# Designing a nanobody against methylmalonyl-CoA epimerase

The target is methylmalonyl-CoA epimerase from Mycobacteriaceae, or possibly one domain of it.

Target sequence: MTMLTVTAPATVDLEDLEQQTVSALADRLRDDHGCELTDSQPRPSEWGNEYQLAPTGRIIVDSHQNTLTVRLRDLAVDAHDLFVAVSSELEQQYDELSTEIG

The binder is a nanobody of 125 residues, numbered sequentially rather than by an antibody scheme.

Starting sequence: QVQLQESGGGLVQAGGSLRLSCAASGRTSNIYSMGWFRKAPGKEREFVAAILWDSGILYYADSVKGRFAFSRDNAKNTVYLQMNSLKPEDTAVYYCVAHVIVAVVPGGKILEPYWGQGTQVTVSS

Computed backbone of the complex, before any changes:
Amino acid sequence: MTMLTVTAPATVDLEDLEQQTVSALADRLRDDHGCELTDSQPRPSEWGNEYQLAPTGRIIVDSHQNTLTVRLRDLAVDAHDLFVAVSSELEQQYDELSTEIG
Amino acid sequence: QVQLQESGGGLVQAGGSLRLSCAASGRTSNIYSMGWFRKAPGKEREFVAAILWDSGILYYADSVKGRFAFSRDNAKNTVYLQMNSLKPEDTAVYYCVAHVIVAVVPGGKILEPYWGQGTQVTVSS
Repeated sequence: MTMLTVTAPATVDLEDLEQQTVSALADRLRDDHGCELTDSQPRPSEWGNEYQLAPTGRIIVDSHQNTLTVRLRDLAVDAHDLFVAVSSELEQQYDELSTEIG
Repeated sequence: QVQLQESGGGLVQAGGSLRLSCAASGRTSNIYSMGWFRKAPGKEREFVAAILWDSGILYYADSVKGRFAFSRDNAKNTVYLQMNSLKPEDTAVYYCVAHVIVAVVPGGKILEPYWGQGTQVTVSS
């Protein structure tokens, strides 16, 4: 199971970072694989904010201090290349971001 | 609105086969995708298989690839899930779902899910 960890300086609004991260993931899932977000707002759970996709998939974002942890569940596609692309995009958009794919 | 009716569940021995059906009625012209999810006691609902309606692209969960086959009959607005080589861990209530386009906006679509009532599949050893 592949996970993206994004660590940001204190000057970065984590709510904004979450939205940018989810948008970057969602755009690629839609354009490359036909998977669409079903709702514009996440549904809170014990695992974090959950973003549902059709026909399948969940983007799960958990935040702690200055760190976002992003997991993908029930995808029909490999998460690693997706995370590489989104990580690169975020690092260009935000100064002093650190990302790790594990 | 869309109504979904599942059928074809039942009791089968391990190694056996079942075929599930899901018939869609109502406002079916805006269907984006149809699929199957399953729920077993003590587990979260999990994805099984789906089809994108316009492109015909199929998706399967890793746990069912090679054993389950999804198909579609456009004339009847019906999808099928052929389940072969059934295992006890396939025991669950199987739900049909349709995601329906309710609005088109710049850059995307807004989708709403419609769920069937579910059909029980029980696989005995």

The site on the target comprises helical D32 and H33 and the loop residues G34 to S40, L53 to T56, A76 and V77. All structures and outcomes here are computed, and none has been confirmed by experiment. Each design is compared with its parent, the best design so far. Changes are always in the binder, and target residues are marked as such.

## Design 1

How do Y32F in CDR1, I57R in CDR2 and E112P in CDR3 affect the starting design?

Result: Together they are predicted to boost binding greatly, and this becomes the parent. F32 gives up tyrosine's hydrogen bond to the target's G34 backbone, but keeps contact with target E36 and adds A54. Where I57 had no steady partner, R57 lies against target H33 and hydrogen-bonds to the backbone of D32 and H33. P112 only grazes the target. The pose shifts, and binder K109 forms a salt bridge with target D39. Arginine's reach plausibly helps, though no change is tested alone.

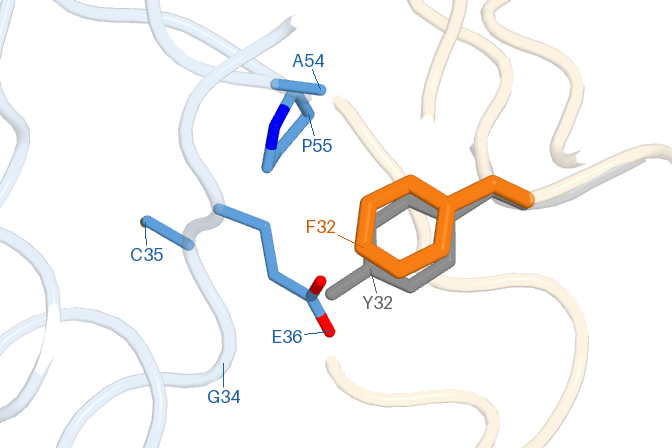
Y32F near target G34, E36 and A54, with the old side chain gray, the new one orange and target residues blue. Dashes in these pictures mark polar contacts in a single prediction; a bond that most other predictions lack is treated as absent in the text.

## Design 2

What does S33D in CDR1 do?

Result: The design is far less likely to bind, by the model, and the parent stays. S33 rests against target P55, whereas the aspartate variant cannot be placed reliably. A charged group is probably hard to accommodate beside that nonpolar ring.

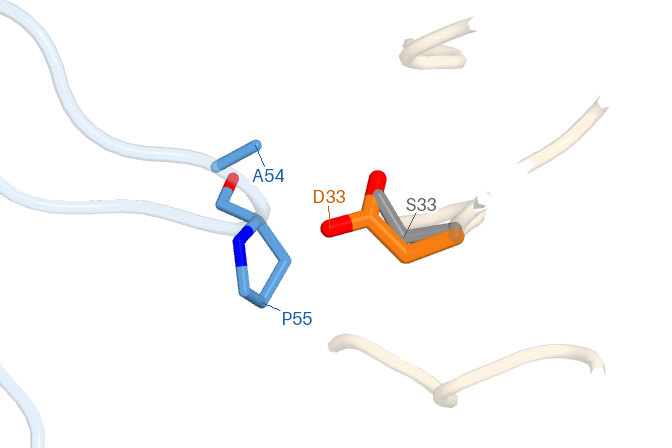
S33D laid onto the parent's pose, near target A54 and P55.

## Design 3

What follows from M34I in CDR1 with R57I in CDR2?

Result: This is a poorer predicted binder and is set aside. Neither residue at binder position 34 touches the target steadily. I57 loses arginine's hydrogen bonds to the target's D32 and H33 backbone, which a hydrocarbon side chain cannot make. That is the likelier cause, although M34I could act indirectly.

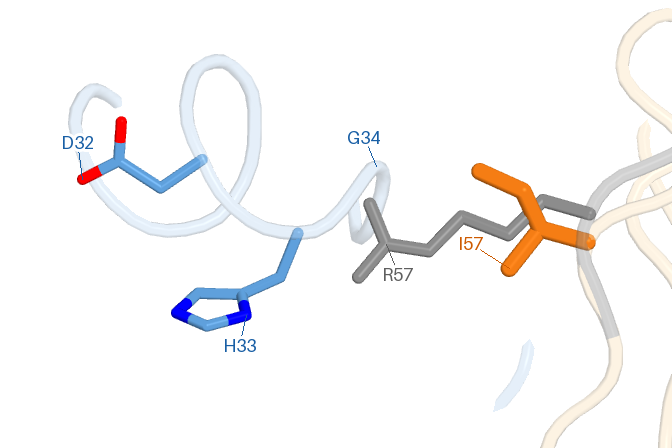
R57I near target D32, H33 and G34.

## Design 4

How does P113E in CDR3 fare?

Result: It is predicted to boost binding and is carried forward. Neither proline nor glutamate here makes steady target contact. Elsewhere, binder Y59 reaches target V77, K109 forms a salt bridge with target E36, and I110 meets target D39, while binder E44 loses its salt bridge to target R58. Replacing the rigid proline may let CDR3 settle differently.

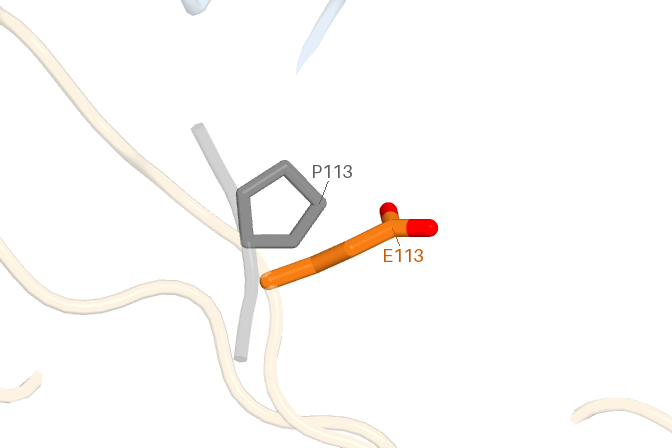
P113E, with no target residue close enough to draw.

## Design 5

What does S33D do in this parent?

Result: Predicted binding again falls sharply, and the change is dropped. Serine now only brushes target A54 and P55, yet aspartate still leaves the model without a dependable pose. Even a lightly contacting position may lack room for a larger, charged group.

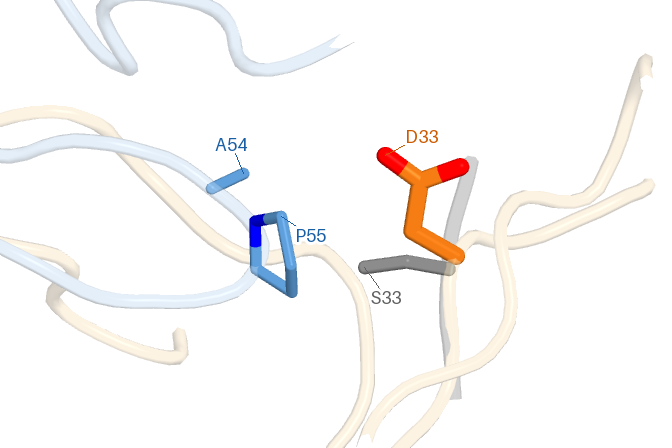
S33D overlaid on the parent's pose, beside target A54 and P55.

## Design 6

What is the effect of P112D in CDR3?

Result: The change is predicted to diminish binding, so P112 stays. Neither residue has a steady target partner. Contacts shift elsewhere, with gains but also losses: binder F47, Y59 and I110 part from target A76, V77 and D39, respectively. Proline may hold the loop in a useful shape, or aspartate may be unwelcome near an acidic stretch of the target.

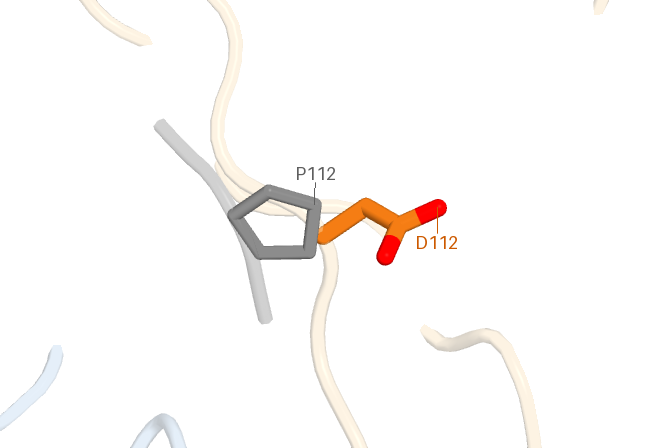
P112D, with no target residue near enough to show.

## Design 7

What happens when F32Y and S33D are combined in CDR1?

Result: The pair makes a much poorer predicted binder and is discarded. In the parent, F32 lies against target E36 and A54, with S33 at the edge of A54 and P55. The variant has no trustworthy pose. S33D does this alone, so little can be learned about tyrosine here.

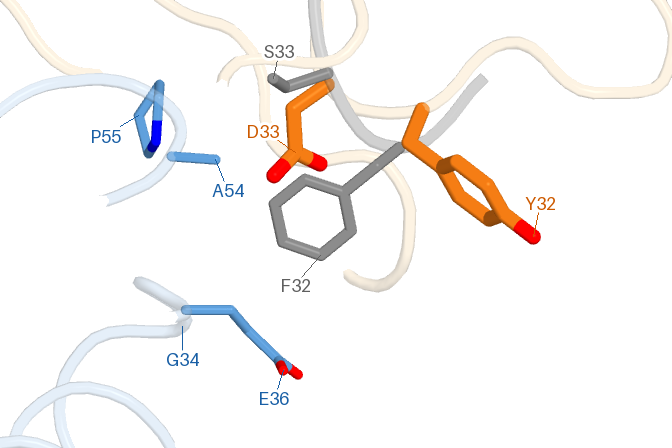
F32Y and S33D laid onto the parent's pose, near target G34, E36, A54 and P55.

## Design 8

How does Y59L in CDR2 fare alongside I110Y and L111Y in CDR3?

Result: By the model, this design is less likely to bind, and the parent stands. L59 keeps contact with target P55 but loses A76, V77 and tyrosine's hydrogen bond to the H33 backbone. Y110 only skims target T38 and D39, where isoleucine sat against D39. Y111 keeps the backbone hydrogen bond with target T38, adds a hydrogen bond to E36 and spreads along E36 to T38. Those gains apparently fail to offset the losses, which include binder K109's salt bridge.

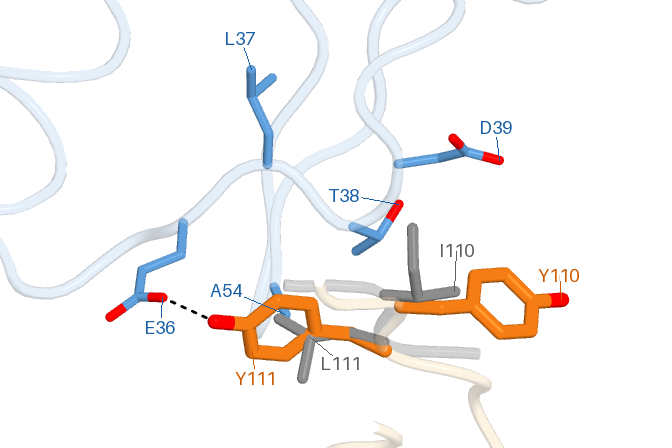
L111Y and I110Y near target E36, L37, T38 and D39.

## Design 9

What do F32Y in CDR1 and V105I in CDR3 do?

Result: They are predicted to diminish binding and are not kept. Y32 regains the hydrogen bond to the target's G34 backbone and still meets A54, but loses phenylalanine's contact with E36. Binder position 105 has no steady target contact either way. An added hydrogen bond need not improve a design, though either change could be responsible.

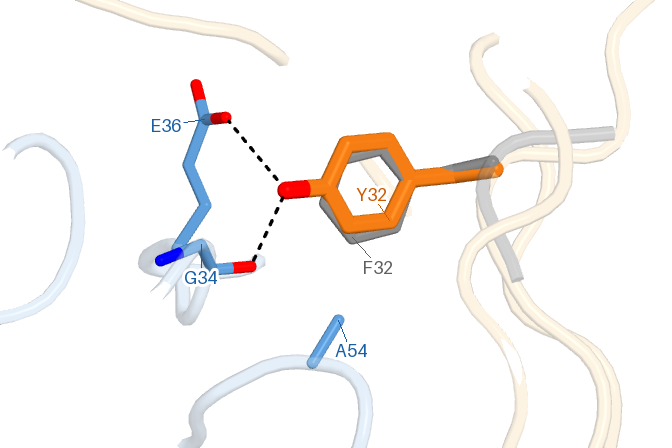
F32Y near target G34, E36 and A54.

## Design 10

What comes of A50L and L52F in CDR2 with L111N in CDR3?

Result: Predicted binding drops steeply, and the parent remains. In the parent, A50 sits against target P55, L52 against G34, and L111 against T38, to which it also bonds backbone to backbone. The variant cannot be docked with confidence. Larger CDR2 side chains may crowd the target, and asparagine removes a nonpolar surface, but these effects cannot be separated.

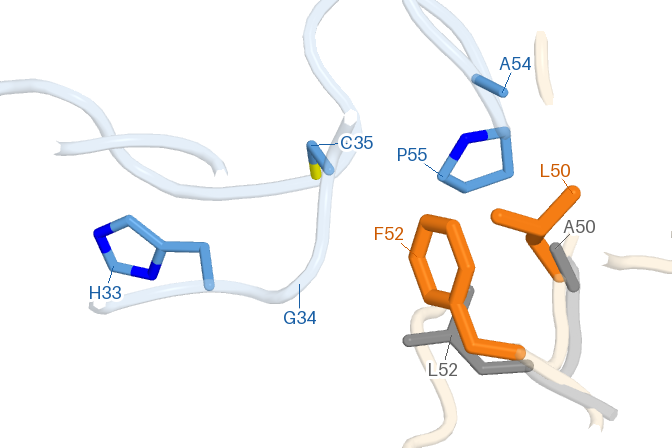
L52F and A50L laid onto the parent's pose, near target G34, A54 and P55.

## Design 11

How does D54N in CDR2 compare with the parent?

Result: It is a far poorer predicted binder, so binder D54 stays. Neither side chain touches the target steadily, and the only difference is a new contact between binder L111 and target E36. The contacts do not explain this outcome.

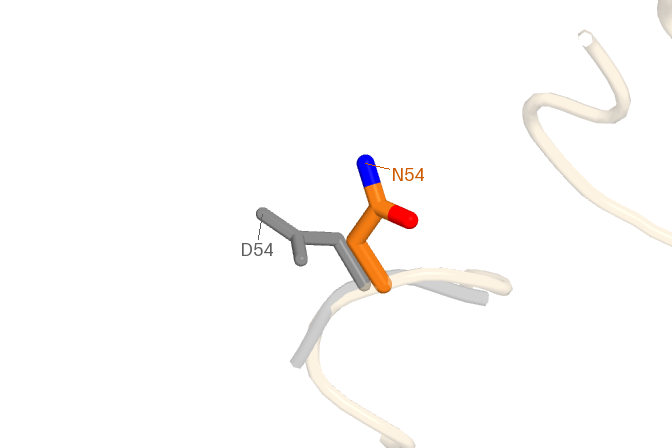
D54N, with no target residue within drawing range.

## Design 12

What do G107S and L111I do in CDR3?

Result: The design is more likely to bind, by the model, and becomes the parent. Glycine had no steady contact, whereas S107 hydrogen-bonds to target S40. I111 retains leucine's side-chain contact and backbone hydrogen bond with target T38, and also lies against E36. Both changes could improve the fit along this loop, so neither gets sole credit.

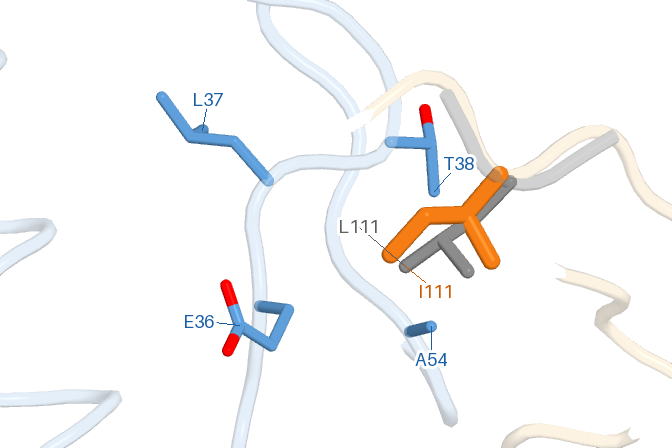
L111I near target E36, L37 and T38.

## Design 13

What is the effect of F32L in CDR1 with R57K and Y59H in CDR2?

Result: These changes are predicted to diminish binding greatly and are rejected. L32 keeps target E36 but loses A54. K57 still touches target H33, without arginine's backbone hydrogen bonds. H59 keeps its hydrogen bond to the H33 backbone but no longer covers target P55, A76 and V77. Similar chemistry in smaller side chains seems insufficient, at least in combination.

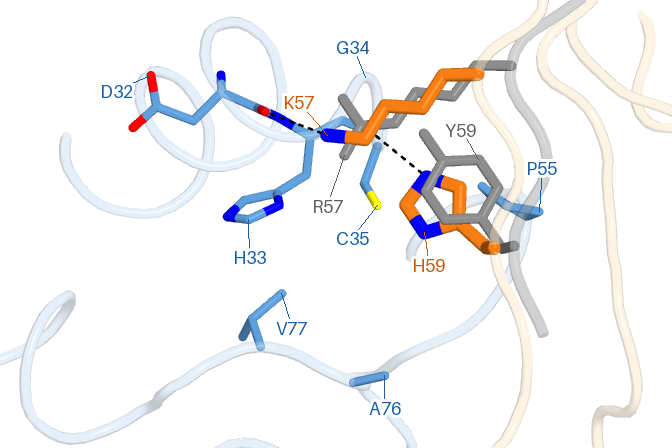
Y59H and R57K near target D32, H33, P55, A76 and V77.

## Design 14

How do F32I in CDR1 and Y59S in CDR2 fare?

Result: The model rates binding far less likely, and the parent is retained. No reliable pose emerges. The design removes one ring from beside target E36 and A54 and another from beside P55, A76 and V77, probably leaving gaps that the smaller residues cannot fill.

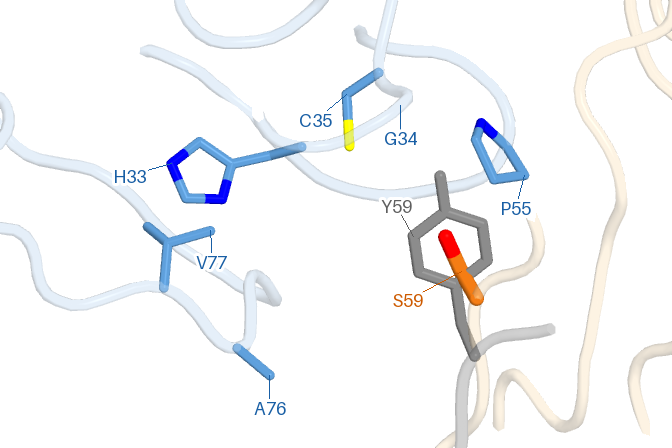
Y59S near target H33, P55, A76 and V77.

## Design 15

What does S33T in CDR1 do?

Result: It makes a much poorer predicted binder, so serine stays. S33 lightly touches target A54 and P55, while the threonine variant finds no convincing placement. Threonine is uncharged and adds only a methyl group. Taken with S33D, this suggests a limit on size or shape rather than on charge alone.

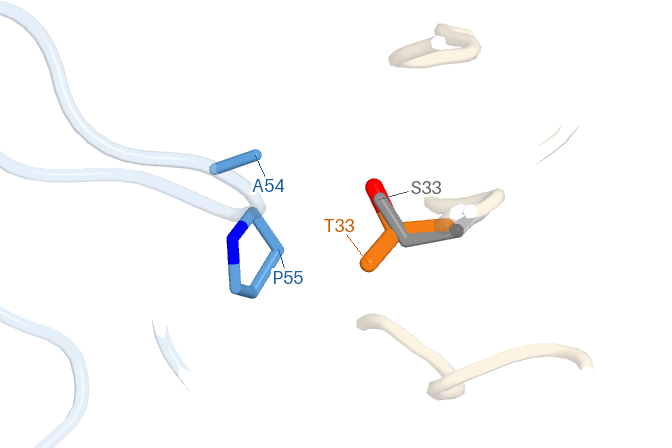
S33T laid onto the parent's pose, near target A54 and P55.

## Design 16

What follows from F32Y, R57I and I111L, one in each CDR?

Result: A large loss of binding is predicted, and the parent holds. Y32 again trades contact with target E36 for a hydrogen bond to the G34 backbone. I57 loses arginine's hold on target D32 and H33, and binder S107 loses its bond to target S40. L111 makes the same contacts as isoleucine, so the other changes are likelier causes.

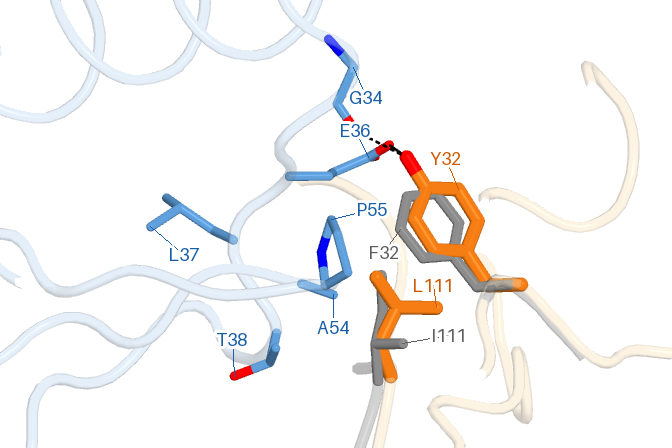
I111L and F32Y near target G34, E36, T38 and A54.

## Design 17

What does I110V in CDR3 do?

Result: Predicted binding is essentially unchanged, and the parent is kept. Isoleucine lies against target D39, while the shorter valine merely brushes T38. The D39 contact therefore seems to contribute little.

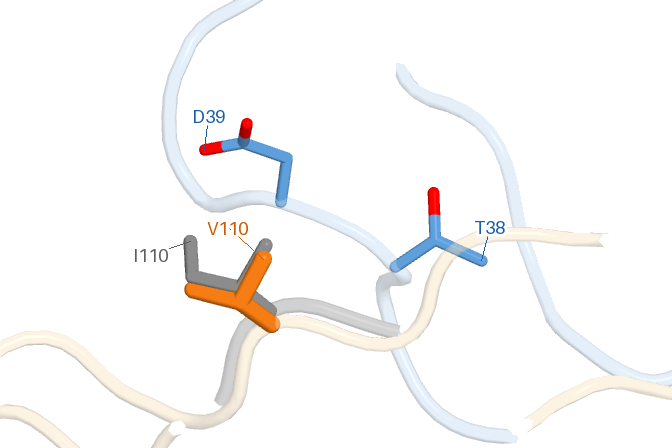
I110V near target T38 and D39.

## What this target wants

The best is design 12, a far better predicted binder than the start, with a confidently modelled interface. It carries Y32F, I57R, G107S, L111I, E112P and P113E.

Final sequence: QVQLQESGGGLVQAGGSLRLSCAASGRTSNIFSMGWFRKAPGKEREFVAAILWDSGRLYYADSVKGRFAFSRDNAKNTVYLQMNSLKPEDTAVYYCVAHVIVAVVPSGKIIPEYWGQGTQVTVSS

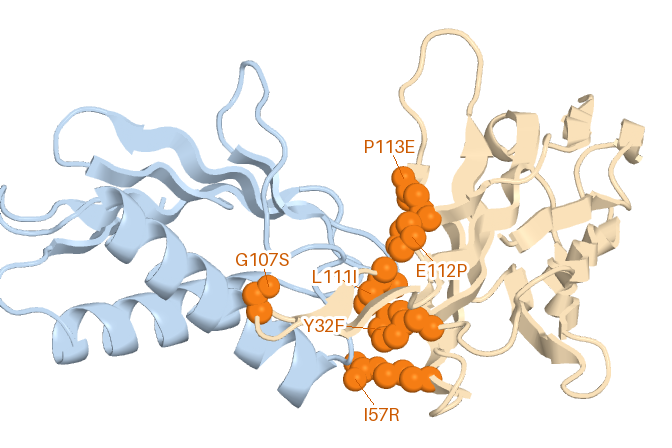
The final complex, with the target pale blue, the binder pale orange and side chains that differ from the start as orange spheres.

The predictions favor arginine at binder position 57 and tyrosine at 59, both hydrogen-bonding to the target backbone around H33, with the tyrosine ring also covering P55, A76 and V77. They favor phenylalanine at 32, against target E36 and A54. Binder A50, L52 and H99 fit around target G34, A54 and P55, while framework F37 and F47 meet target T56.

In CDR3, the favored arrangement has a small hydrogen-bonding residue at 107 for target S40, a positive K109 for target E36, and an aliphatic residue at 111 whose backbone pairs with target T38. Position 110 accepts isoleucine or valine. Binder D54, P112 and E113 are preferred to the alternatives tried, despite having no steady target contact.

The predictions argue against replacing binder S33 with even a slightly larger residue. Smaller side chains at 32, 57 and 59, and bulkier ones at 50 and 52, also look unfavorable, though that evidence comes only from combined changes.